# Substitutions in a minibinder against chloramphenicol acetyltransferase

The site on bacterial chloramphenicol acetyltransferase asks a binder to do two kinds of chemistry at once. Aromatic and aliphatic side chains offer a surface to bury, but backbone polar groups run among them, and arginines, lysines and acids surround them. A helical minibinder of 90 residues has to cover the nonpolar part without stranding those polar groups. Every structure described here is a model, and every effect on binding is computed rather than measured.

Target sequence: MTGEGIYRIIDQTNWPRREQFDLFKKFGSPYFSITADVDITNYRAALPKGGRFTIGLVHALASAANAIPEFRQRIRGDAVIEFDTVHPSIIILNDDEAFRFCAFPFVKCYAEFADTAPTRMEAAKSAASMFDYQDQDDFLFLTALPWISFTGVMHAAPTHAPDSVPRIAWGKYRDIGGRIMMPLNVQVHHGLVDGIHVGRFYAKVEDILARAAEWLPSTA

Starting binder: MDELEELVEALMRFFKVPGDKRLEDLLIFILYQDFDDDDFLKEAKKIVESSKDIEELYERLMKLVQEYYGGEDAKSALKLIMKLLEKYGQ

Co-folded model of the target and the binder:
Amino acid sequence: MTGEGIYRIIDQTNWPRREQFDLFKKFGSPYFSITADVDITNYRAALPKGGRFTIGLVHALASAANAIPEFRQRIRGDAVIEFDTVHPSIIILNDDEAFRFCAFPFVKCYAEFADTAPTRMEAAKSAASMFDYQDQDDFLFLTALPWISFTGVMHAAPTHAPDSVPRIAWGKYRDIGGRIMMPLNVQVHHGLVDGIHVGRFYAKVEDILARAAEWLPSTA
Amino acid sequence: MDELEELVEALMRFFKVPGDKRLEDLLIFILYQDFDDDDFLKEAKKIVESSKDIEELYERLMKLVQEYYGGEDAKSALKLIMKLLEKYGQ
């Protein structure tokens, strides 16, 4: 993926969030991070035999983010751009016990997304460095932390430029009173994203996962 | 998550790698990412507990992976699991 996705430049003279952007871009650490549980009970139940838990979850998270313009916005110098589409990237382990980024071109249709994901995961193991996608900003950076039912996460951010790529993490899920609850973390640049946008993201993720039987293949 | 952790414990016992936290963490990551299906994990655990040696274990686990998943990425993930277990094991 080249990082040259289709985008438009936001006209800041008439942009409703200009004052928030101007304020928070002056902050040394302009990020905020939210962690809350999401109910994955219906999602787990709807996965067919041999269903790919991670691929379905990655698609759901990317779908929710792509539905929210602020999650598709990026800072480039003094400009703000908005991509038509942003693509999920996860971390995989290669044969040398090294982690590598694996990006999935986002498409709205789950079946199409899932059909190509195994090939992408296998190909990503051949990457020479984990830094191959470091300069691309049409991503969502997604990370599994399966060891921890975390209550909060703070993601590292590069110091050399304002990093405005949303970072999303999910962790060790638990059975709580017959519901399967999974911690979900979102870290965003406050110059682009407000709490209401994160709230919409969580609501959309839960709706997508609750309706998993509608978009996952049937069990057979 | 219990089935996933139980399979990791069974694998580490089979390869005689008790208490290796690094291996345990890597196996959890791979299984969570690629094989997080309770029925698969339960069947895999039964295979681990009933296999006599590494050759039989690998053959039976690969057949299970192909039955459930079928992709080259899933086969590669199982091969990585076996490579790690042999590297850190007896």
């Amino acid at each position: 993926m080249t990082g040259e996705g289709i985008y438009r430049i936001i006209d800041q003279t008439n942009w409703p969030r200009r004052e928030q952007f101007d304020l928070f871009k002056k902050f040394g650490s302009p990020y905020f991070s939210i962690t809350a549980d999401v109910d994955i009970t219906n999602y787990r139940a709807a996965l067919p035999k041999g269903g790919r838990f991670t691929i379905g979850l990655v698609h759901a998270l990317a779908s929710a983010a792509n539905a929210i313009p602020e999650f598709r916005q990026r800072i480039r110098g003094d400009a703000v751009i908005e991509f038509d589409t942003v693509h999920p990237s996860i971390i995989i382990l290669n044969d040398d016990e090294a982690f590598r980024f694996c990006a999935f071109p986002f498409v709205k249709c789950y079946a199409e997304f899932a059909d190509t994901a195994p090939t992408r995961m296998e190909a990503a193991k051949s990457a020479a460095s984990m830094f191959d996608y470091q300069d691309q900003d049409d991503f969502l950076f997604l990370t599994a932390l399966p060891w921890i039912s975390f209550t909060g996460v703070m993601h590292a951010a590069p110091t050399h430029a304002p990093d405005s790529v949303p970072r999303i993490a999910w962790g060790k899920y638990r059975d709580i009173g017959g519901r399967i609850m999974m911690p979900l973390n979102v870290q965003v640049h406050h110059g682009l994203v407000d709490g209401i946008h994160v709230g919409r993201f969580y609501a959309k993720v839960e709706d997508i996962l609750a309706r998993a039987a509608e978009w996952l293949p049937s069990t057979a | 998550m219990d089935e996933l952790e139980e399979l990791v414990e069974a694998l580490m016992r089979f390869f005689k790698v008790p208490g290796d936290k690094r291996l345990e963490d890597l196996l959890i990551f791979i299984l969570y990412q690629d094989f997080d299906d309770d029925d698969f994990l339960k069947e895999a655990k039964k295979i681990v507990e009933s296999s006599k040696d590494i050759e039989e274990l690998y053959e039976r686990l690969m057949k299970l992976v192909q039955e459930y998943y079928g992709g080259e990425d899933a086969k590669s993930a199982l091969k990585l699991i076996m490579k790690l277990l042999e590297k850190y094991g007896q």

The binder's second helix supplies much of the interface, laying Ile28, Phe29 and Tyr32 against the target around Pro146. Its fourth and fifth helices reach the target's Lys49 to Arg52 loop and the region of Glu97 and Glu122. Each mutant is compared with the template, meaning the best design so far, and every substitution is in the binder.

1. Tyr69 to Val is predicted to weaken binding severely. The tyrosine lies against target Gly50 and Arg52, whereas valine only grazes the arginine. Further away, binder Gln33 loses its hydrogen bonds to target Thr54 and Ile91, and binder Tyr32 parts from target Tyr173. A broad ring suits the exposed backbone of a glycine and the long arm of an arginine, and removing it seems to unsettle the second helix too.

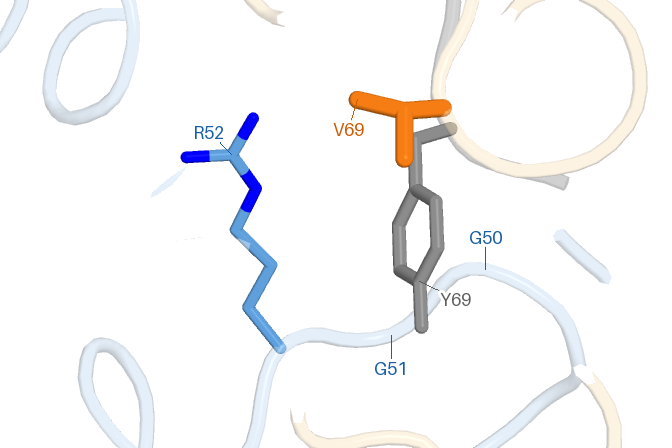
Tyr69 to Val beside target Gly50, Gly51 and Arg52, with the old side chain in gray, the new one in orange and target residues in blue. These views use one predicted model apiece and draw its polar contacts as dashes; a bond that most other predictions lack is treated as absent in the text.

2. With Met1 to Val, predicted affinity decreases. Methionine reaches from the binder's terminus to target Lys172 and Tyr173, while valine makes no persistent contact. Its short, branched side chain probably cannot span the gap.

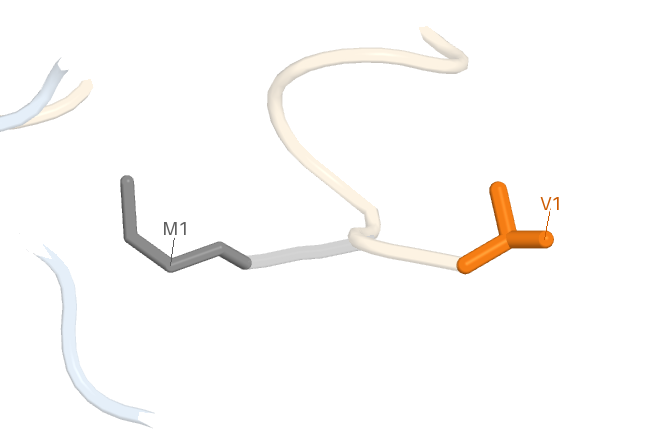
Met1 to Val, with the old binder superposed on the new pose and no target residue near enough to draw.

3. Met1 to Tyr is computed to be strongly unfavorable. The ring keeps the contacts with target Lys172 and Tyr173 and adds Pro146, although binder Tyr88 loses its hydrogen bond to target Glu97. These changes do not readily explain so large a penalty. Taken with the valine, the result suggests that methionine's flexibility matters as well as its reach, so Met1 stays.

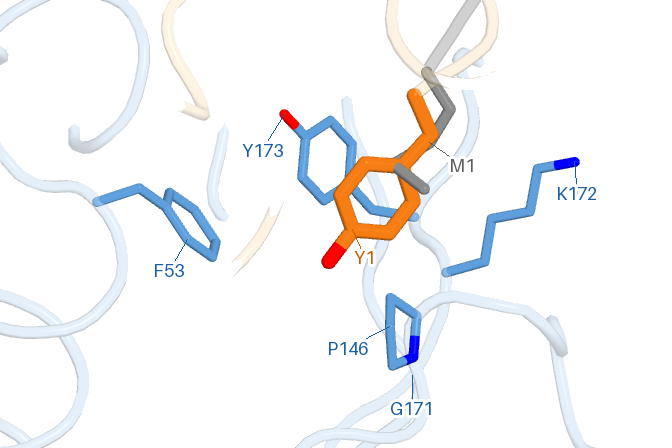
Met1 to Tyr among target Phe53, Pro146, Gly171, Lys172 and Tyr173.

4. The Tyr68 to Trp mutant outperforms the template in silico. Both rings rest against target Lys49, so there is no new partner to account for the gain. The larger indole may cover the lysine's methylene groups more fully, or offer its charge a better aromatic face. Trp68 is carried forward.

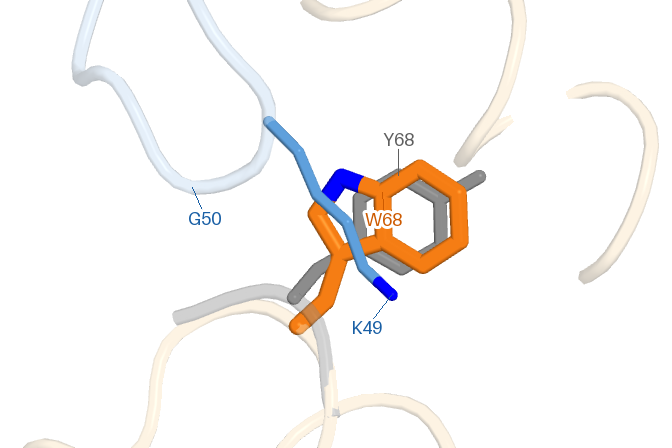
Tyr68 to Trp next to target Lys49 and Gly50.

5. Ala77 to Leu is predicted to be highly damaging. Leucine turns a marginal contact with target Lys125 into a full one, and the surroundings rearrange. Binder Phe29 gains target Ile91 and binder Asp34 pairs with target Arg52, but binder Tyr69 leaves that arginine and binder Leu80 leaves target Asp95. The added bulk may wedge the helices out of their preferred position, and the template keeps alanine.

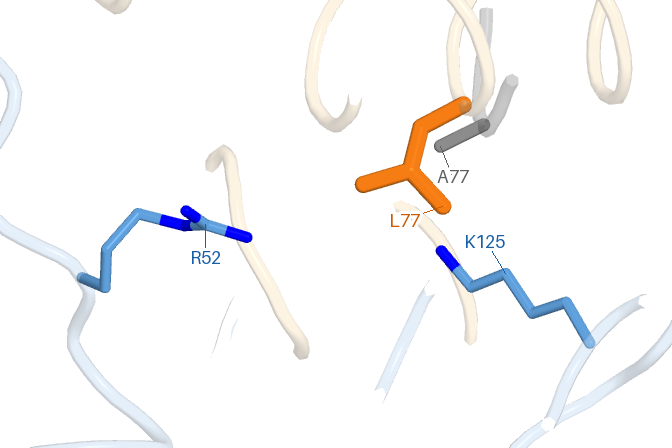
Ala77 to Leu with target Arg52 and Lys125.

6. Predicted affinity falls with Gln33 to Ser. The glutamine side chain fits against target Thr54 and Met121 and hydrogen-bonds to the backbone of target Ile91. Serine retains only the main-chain hydrogen bond to Thr54. It is probably too small to fill this space, and a new contact between binder Leu26 and target Glu97 does not make up the difference.

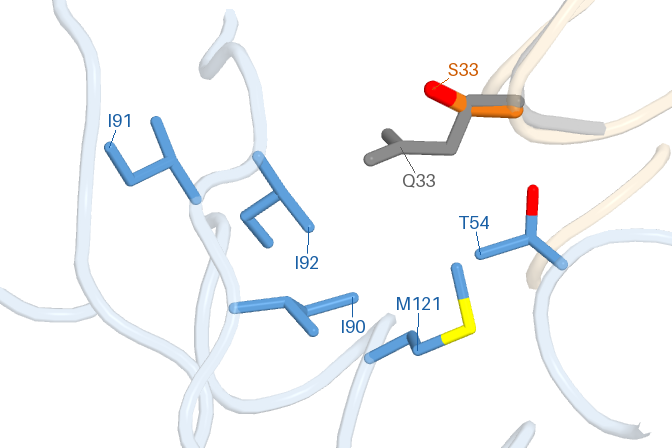
Gln33 to Ser amid target Thr54, Ile90, Ile91, Ile92 and Met121.

7. Tyr32 to His is predicted to strengthen binding. The smaller ring gives up target Ala144 but still touches Phe53, Pro146 and Tyr173 and still hydrogen-bonds to Trp170. It adds a hydrogen bond to Tyr173, and its backbone makes one to target Thr54. Elsewhere, binder Met1 gains target Pro146 and binder Leu80 loses target Asp95. A compact ring that can both donate and accept hydrogen bonds seems well matched to this partly polar aromatic pocket, and His32 joins Trp68 in the template.

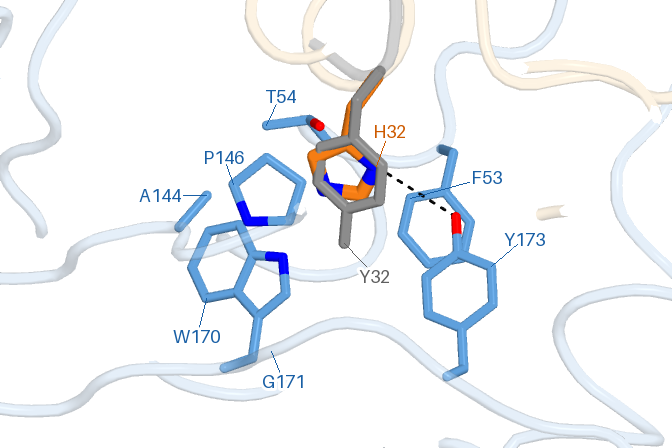
Tyr32 to His surrounded by target Phe53, Thr54, Ala144, Pro146, Trp170 and Tyr173.

8. Glu72 to Asn leaves predicted affinity essentially unchanged. Either side chain only skims target Glu122. Removing one of two neighboring negative charges might seem helpful, but they are probably too loosely associated for it to matter. Glu72 remains.

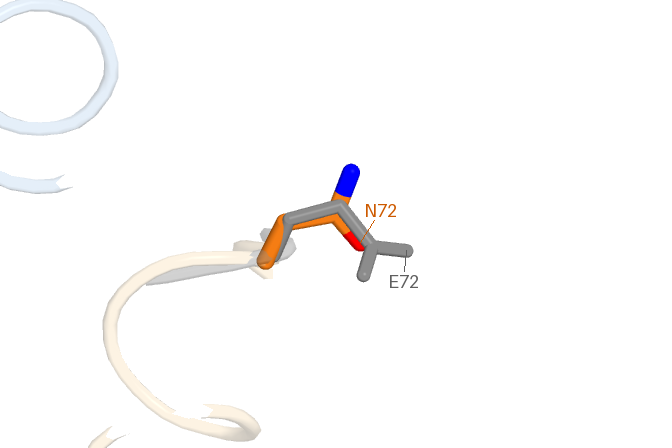
Glu72 to Asn, with no target residue close enough to be shown.

9. Asp34 to Tyr is computed to be favorable. Aspartate makes only glancing contact with target Arg52 and Met121. Tyrosine settles against the methionine, and its backbone hydrogen-bonds to the arginine, although binder Phe29 loses target Leu93. Aromatic rings pair well with methionine, so the gain plausibly comes from replacing an underused charge with useful nonpolar surface. The template now carries His32, Tyr34 and Trp68.

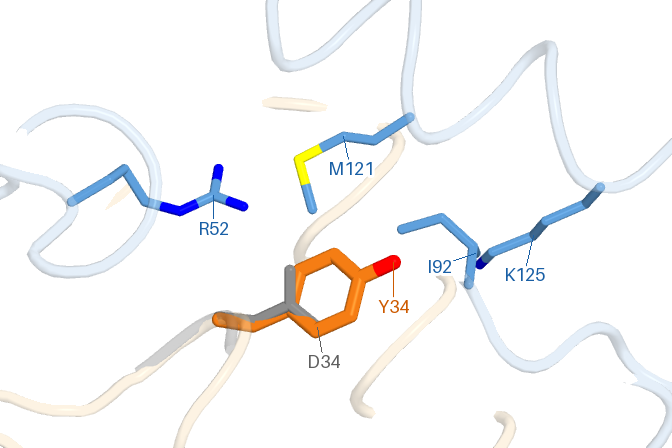
Asp34 to Tyr near target Arg52, Ile92, Met121 and Lys125.

10. Ile30 to Phe underperforms in silico. Phenylalanine meets target Leu93 just as isoleucine does, but the adjacent binder Phe29 loses target Ile91 and Phe99, and binder Gln33 loses its main-chain hydrogen bond to target Thr54. The larger ring apparently displaces its neighbors without finding another partner.

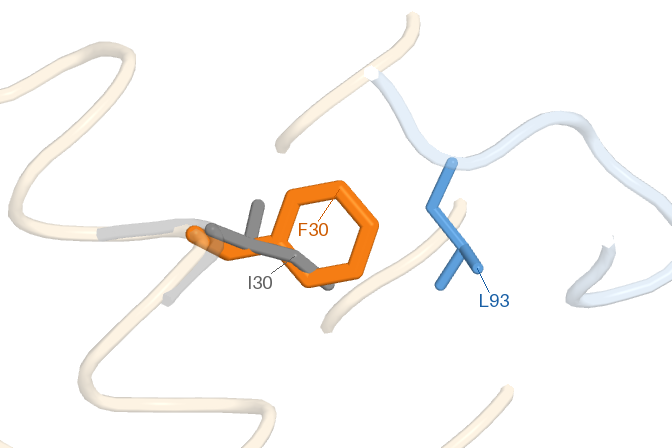
Ile30 to Phe against target Leu93.

11. Leu26 to His is predicted to be tolerated, with no clear gain. In this template the leucine only brushes target Leu93 and Glu97, and histidine makes fuller contact with both. That extra contact seems to be worth little here, and the substitution is not kept.

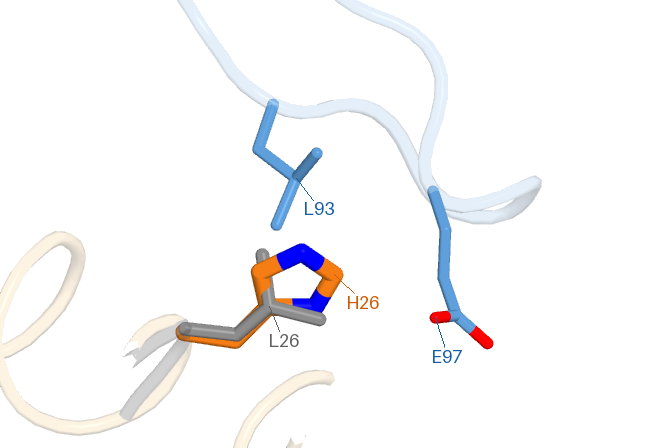
Leu26 to His beside target Leu93 and Glu97.

12. For Glu72 to Ser, the computed effect is negligible. Serine, like glutamate, sits at the very edge of contact with target Glu122. As with asparagine, neither the charge nor the length of the side chain appears important, and the template stands.

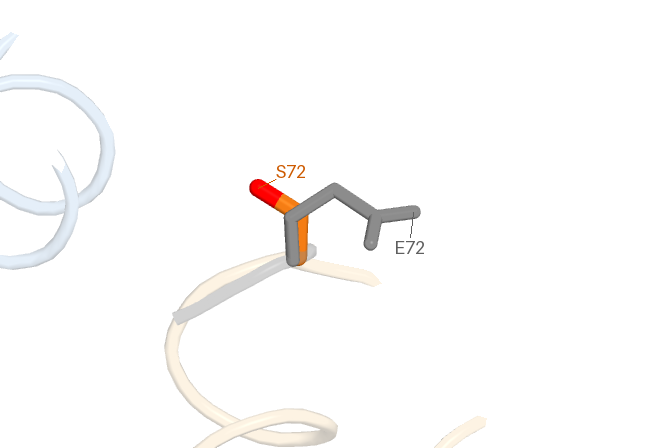
Glu72 to Ser, with no target residue within drawing range.

13. Lys87 to Glu performs about as well as the template in silico. This is surprising, because a salt bridge with target Glu97 gives way to two negative charges close together, and binder Phe29 also loses target Ile91. Water may screen the charges at this end of the binder, and binder Arg22 offers Glu97 another partner. With nothing gained, Lys87 stays.

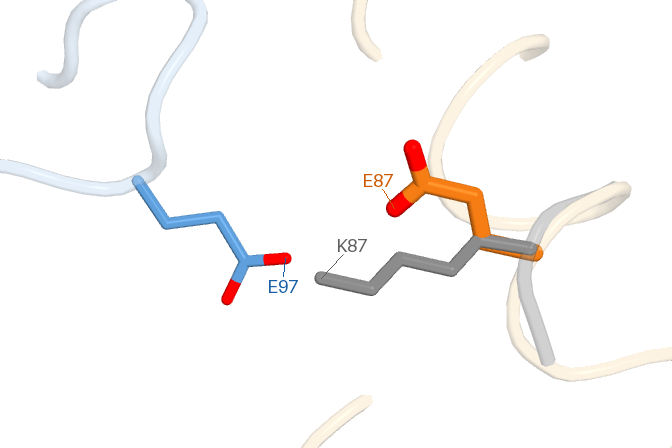
Lys87 to Glu opposite target Glu97.

14. Gln33 to Leu is computed to be roughly neutral. The hydrogen bonds to target Thr54 and Ile91 disappear, along with the Met121 contact. In exchange, leucine leans on target Ile92, binder Phe29 gains Ile92 and Leu93, and binder Leu26 gains Leu93. Nonpolar contacts can apparently replace the polar ones if the side chain is large enough, which serine presumably is not. The template keeps glutamine.

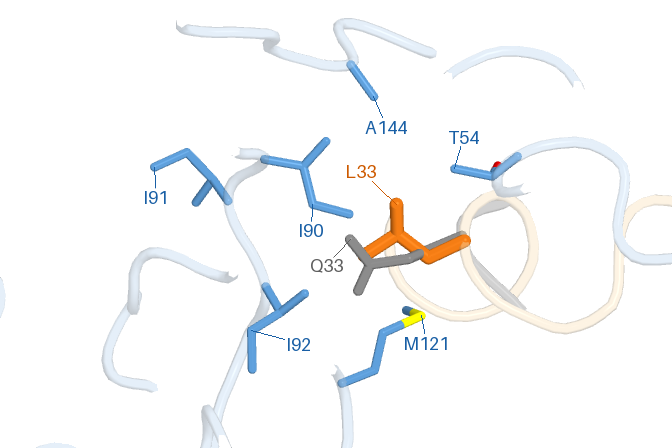
Gln33 to Leu among target Thr54, Ile90, Ile91, Ile92, Met121 and Ala144.

15. Predicted affinity holds steady with Leu26 to Asn. The asparagine touches target Leu93 and hydrogen-bonds to Glu97. Binder Glu67 gains a salt bridge with target Lys49, while binder Leu80 loses Leu93. Since leucine, histidine and asparagine fare alike, this position between a nonpolar and an acidic residue seems permissive, and Leu26 is retained.

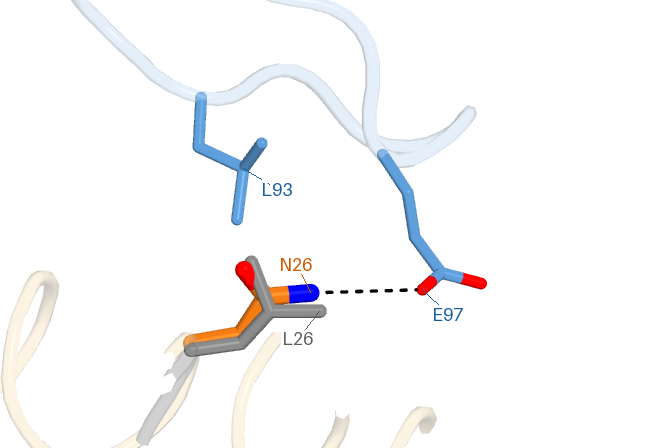
Leu26 to Asn with target Leu93 and Glu97.

16. Gln33 to Pro is predicted to weaken binding sharply. Proline touches target Thr54, but its main-chain hydrogen bond goes to target Arg52, and the Ile91 and Met121 contacts vanish. Binder His32 loses target Phe53 and its own hydrogen bond to Thr54, and binder Phe29 loses Ile91, while binder Asp36 picks up Phe53. Leucine also gives up glutamine's interactions, without such a penalty, so the likely cause is the backbone: proline has no amide hydrogen and can distort the helix that positions these neighbors.

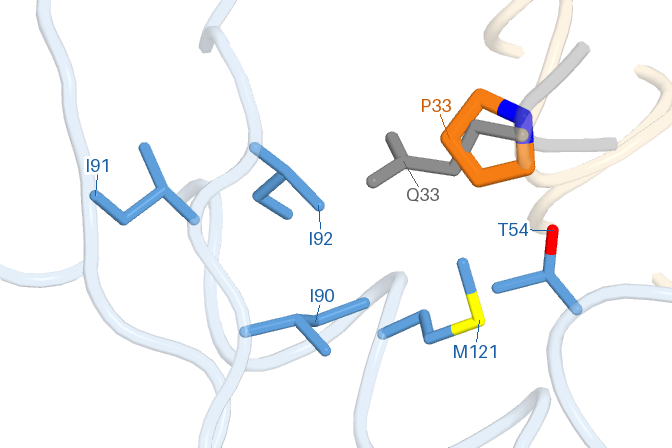
Gln33 to Pro alongside target Thr54, Ile90, Ile91, Ile92 and Met121.

17. Glu72 to Gln makes no appreciable difference to predicted binding. Glutamine comes into closer contact with target Glu122 than glutamate does, perhaps because it is uncharged. Like asparagine and serine, it offers no advantage and is not adopted.

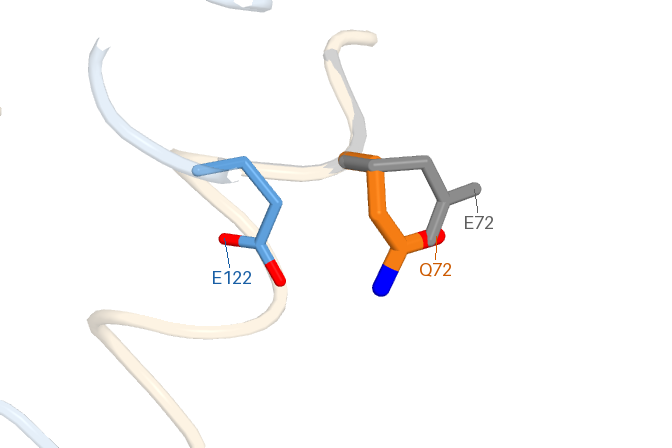
Glu72 to Gln next to target Glu122.

The best design overall is the ninth mutant, which combines Tyr32 to His, Asp34 to Tyr and Tyr68 to Trp. It far outperforms the starting binder in silico, and its interface is predicted with confidence.

Final binder: MDELEELVEALMRFFKVPGDKRLEDLLIFILHQYFDDDDFLKEAKKIVESSKDIEELYERLMKLVQEWYGGEDAKSALKLIMKLLEKYGQ

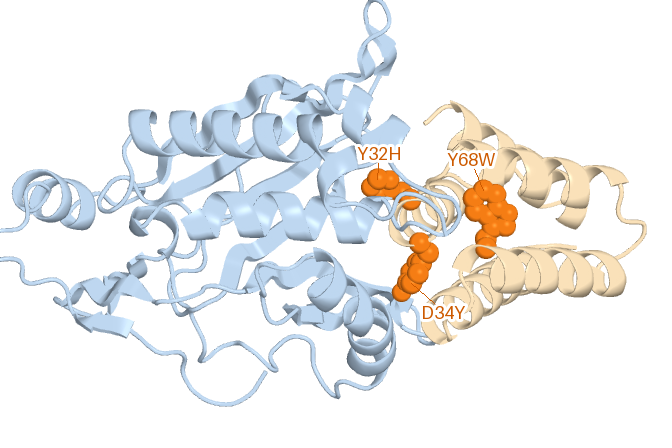
The final complex, with the target in pale blue, the binder in pale orange and the side chains that differ from the start as orange spheres.

For this target, the predictions favor an undistorted second helix at the center of the interface. Binder Ile28 and Phe29 cover target Pro146 and Trp147, and Phe29 also reaches Ile91 and Phe99, though neither binder position is varied here. The preferred residues nearby are an aliphatic isoleucine at 30 against target Leu93, a compact, hydrogen-bonding histidine at 32 by target Phe53 and Trp170, a medium-sized glutamine or leucine at 33, and an aromatic tyrosine at 34 against target Met121.

Around that center, the predictions favor broad rings on the target's Lys49 to Arg52 loop, with tryptophan at binder position 68 and tyrosine at 69, and a flexible methionine at 1 by target Lys172 and Tyr173. Binder Asp36, Asp38 and Asp73 form modelled salt bridges with target Arg44 and Arg52, but their importance is untested. Positions 26, 72 and 87 accept every substitution tried. What the predictions disfavor is added bulk at 30 or 77, a small side chain or proline at 33, loss of the ring at 69, and valine or tyrosine at 1.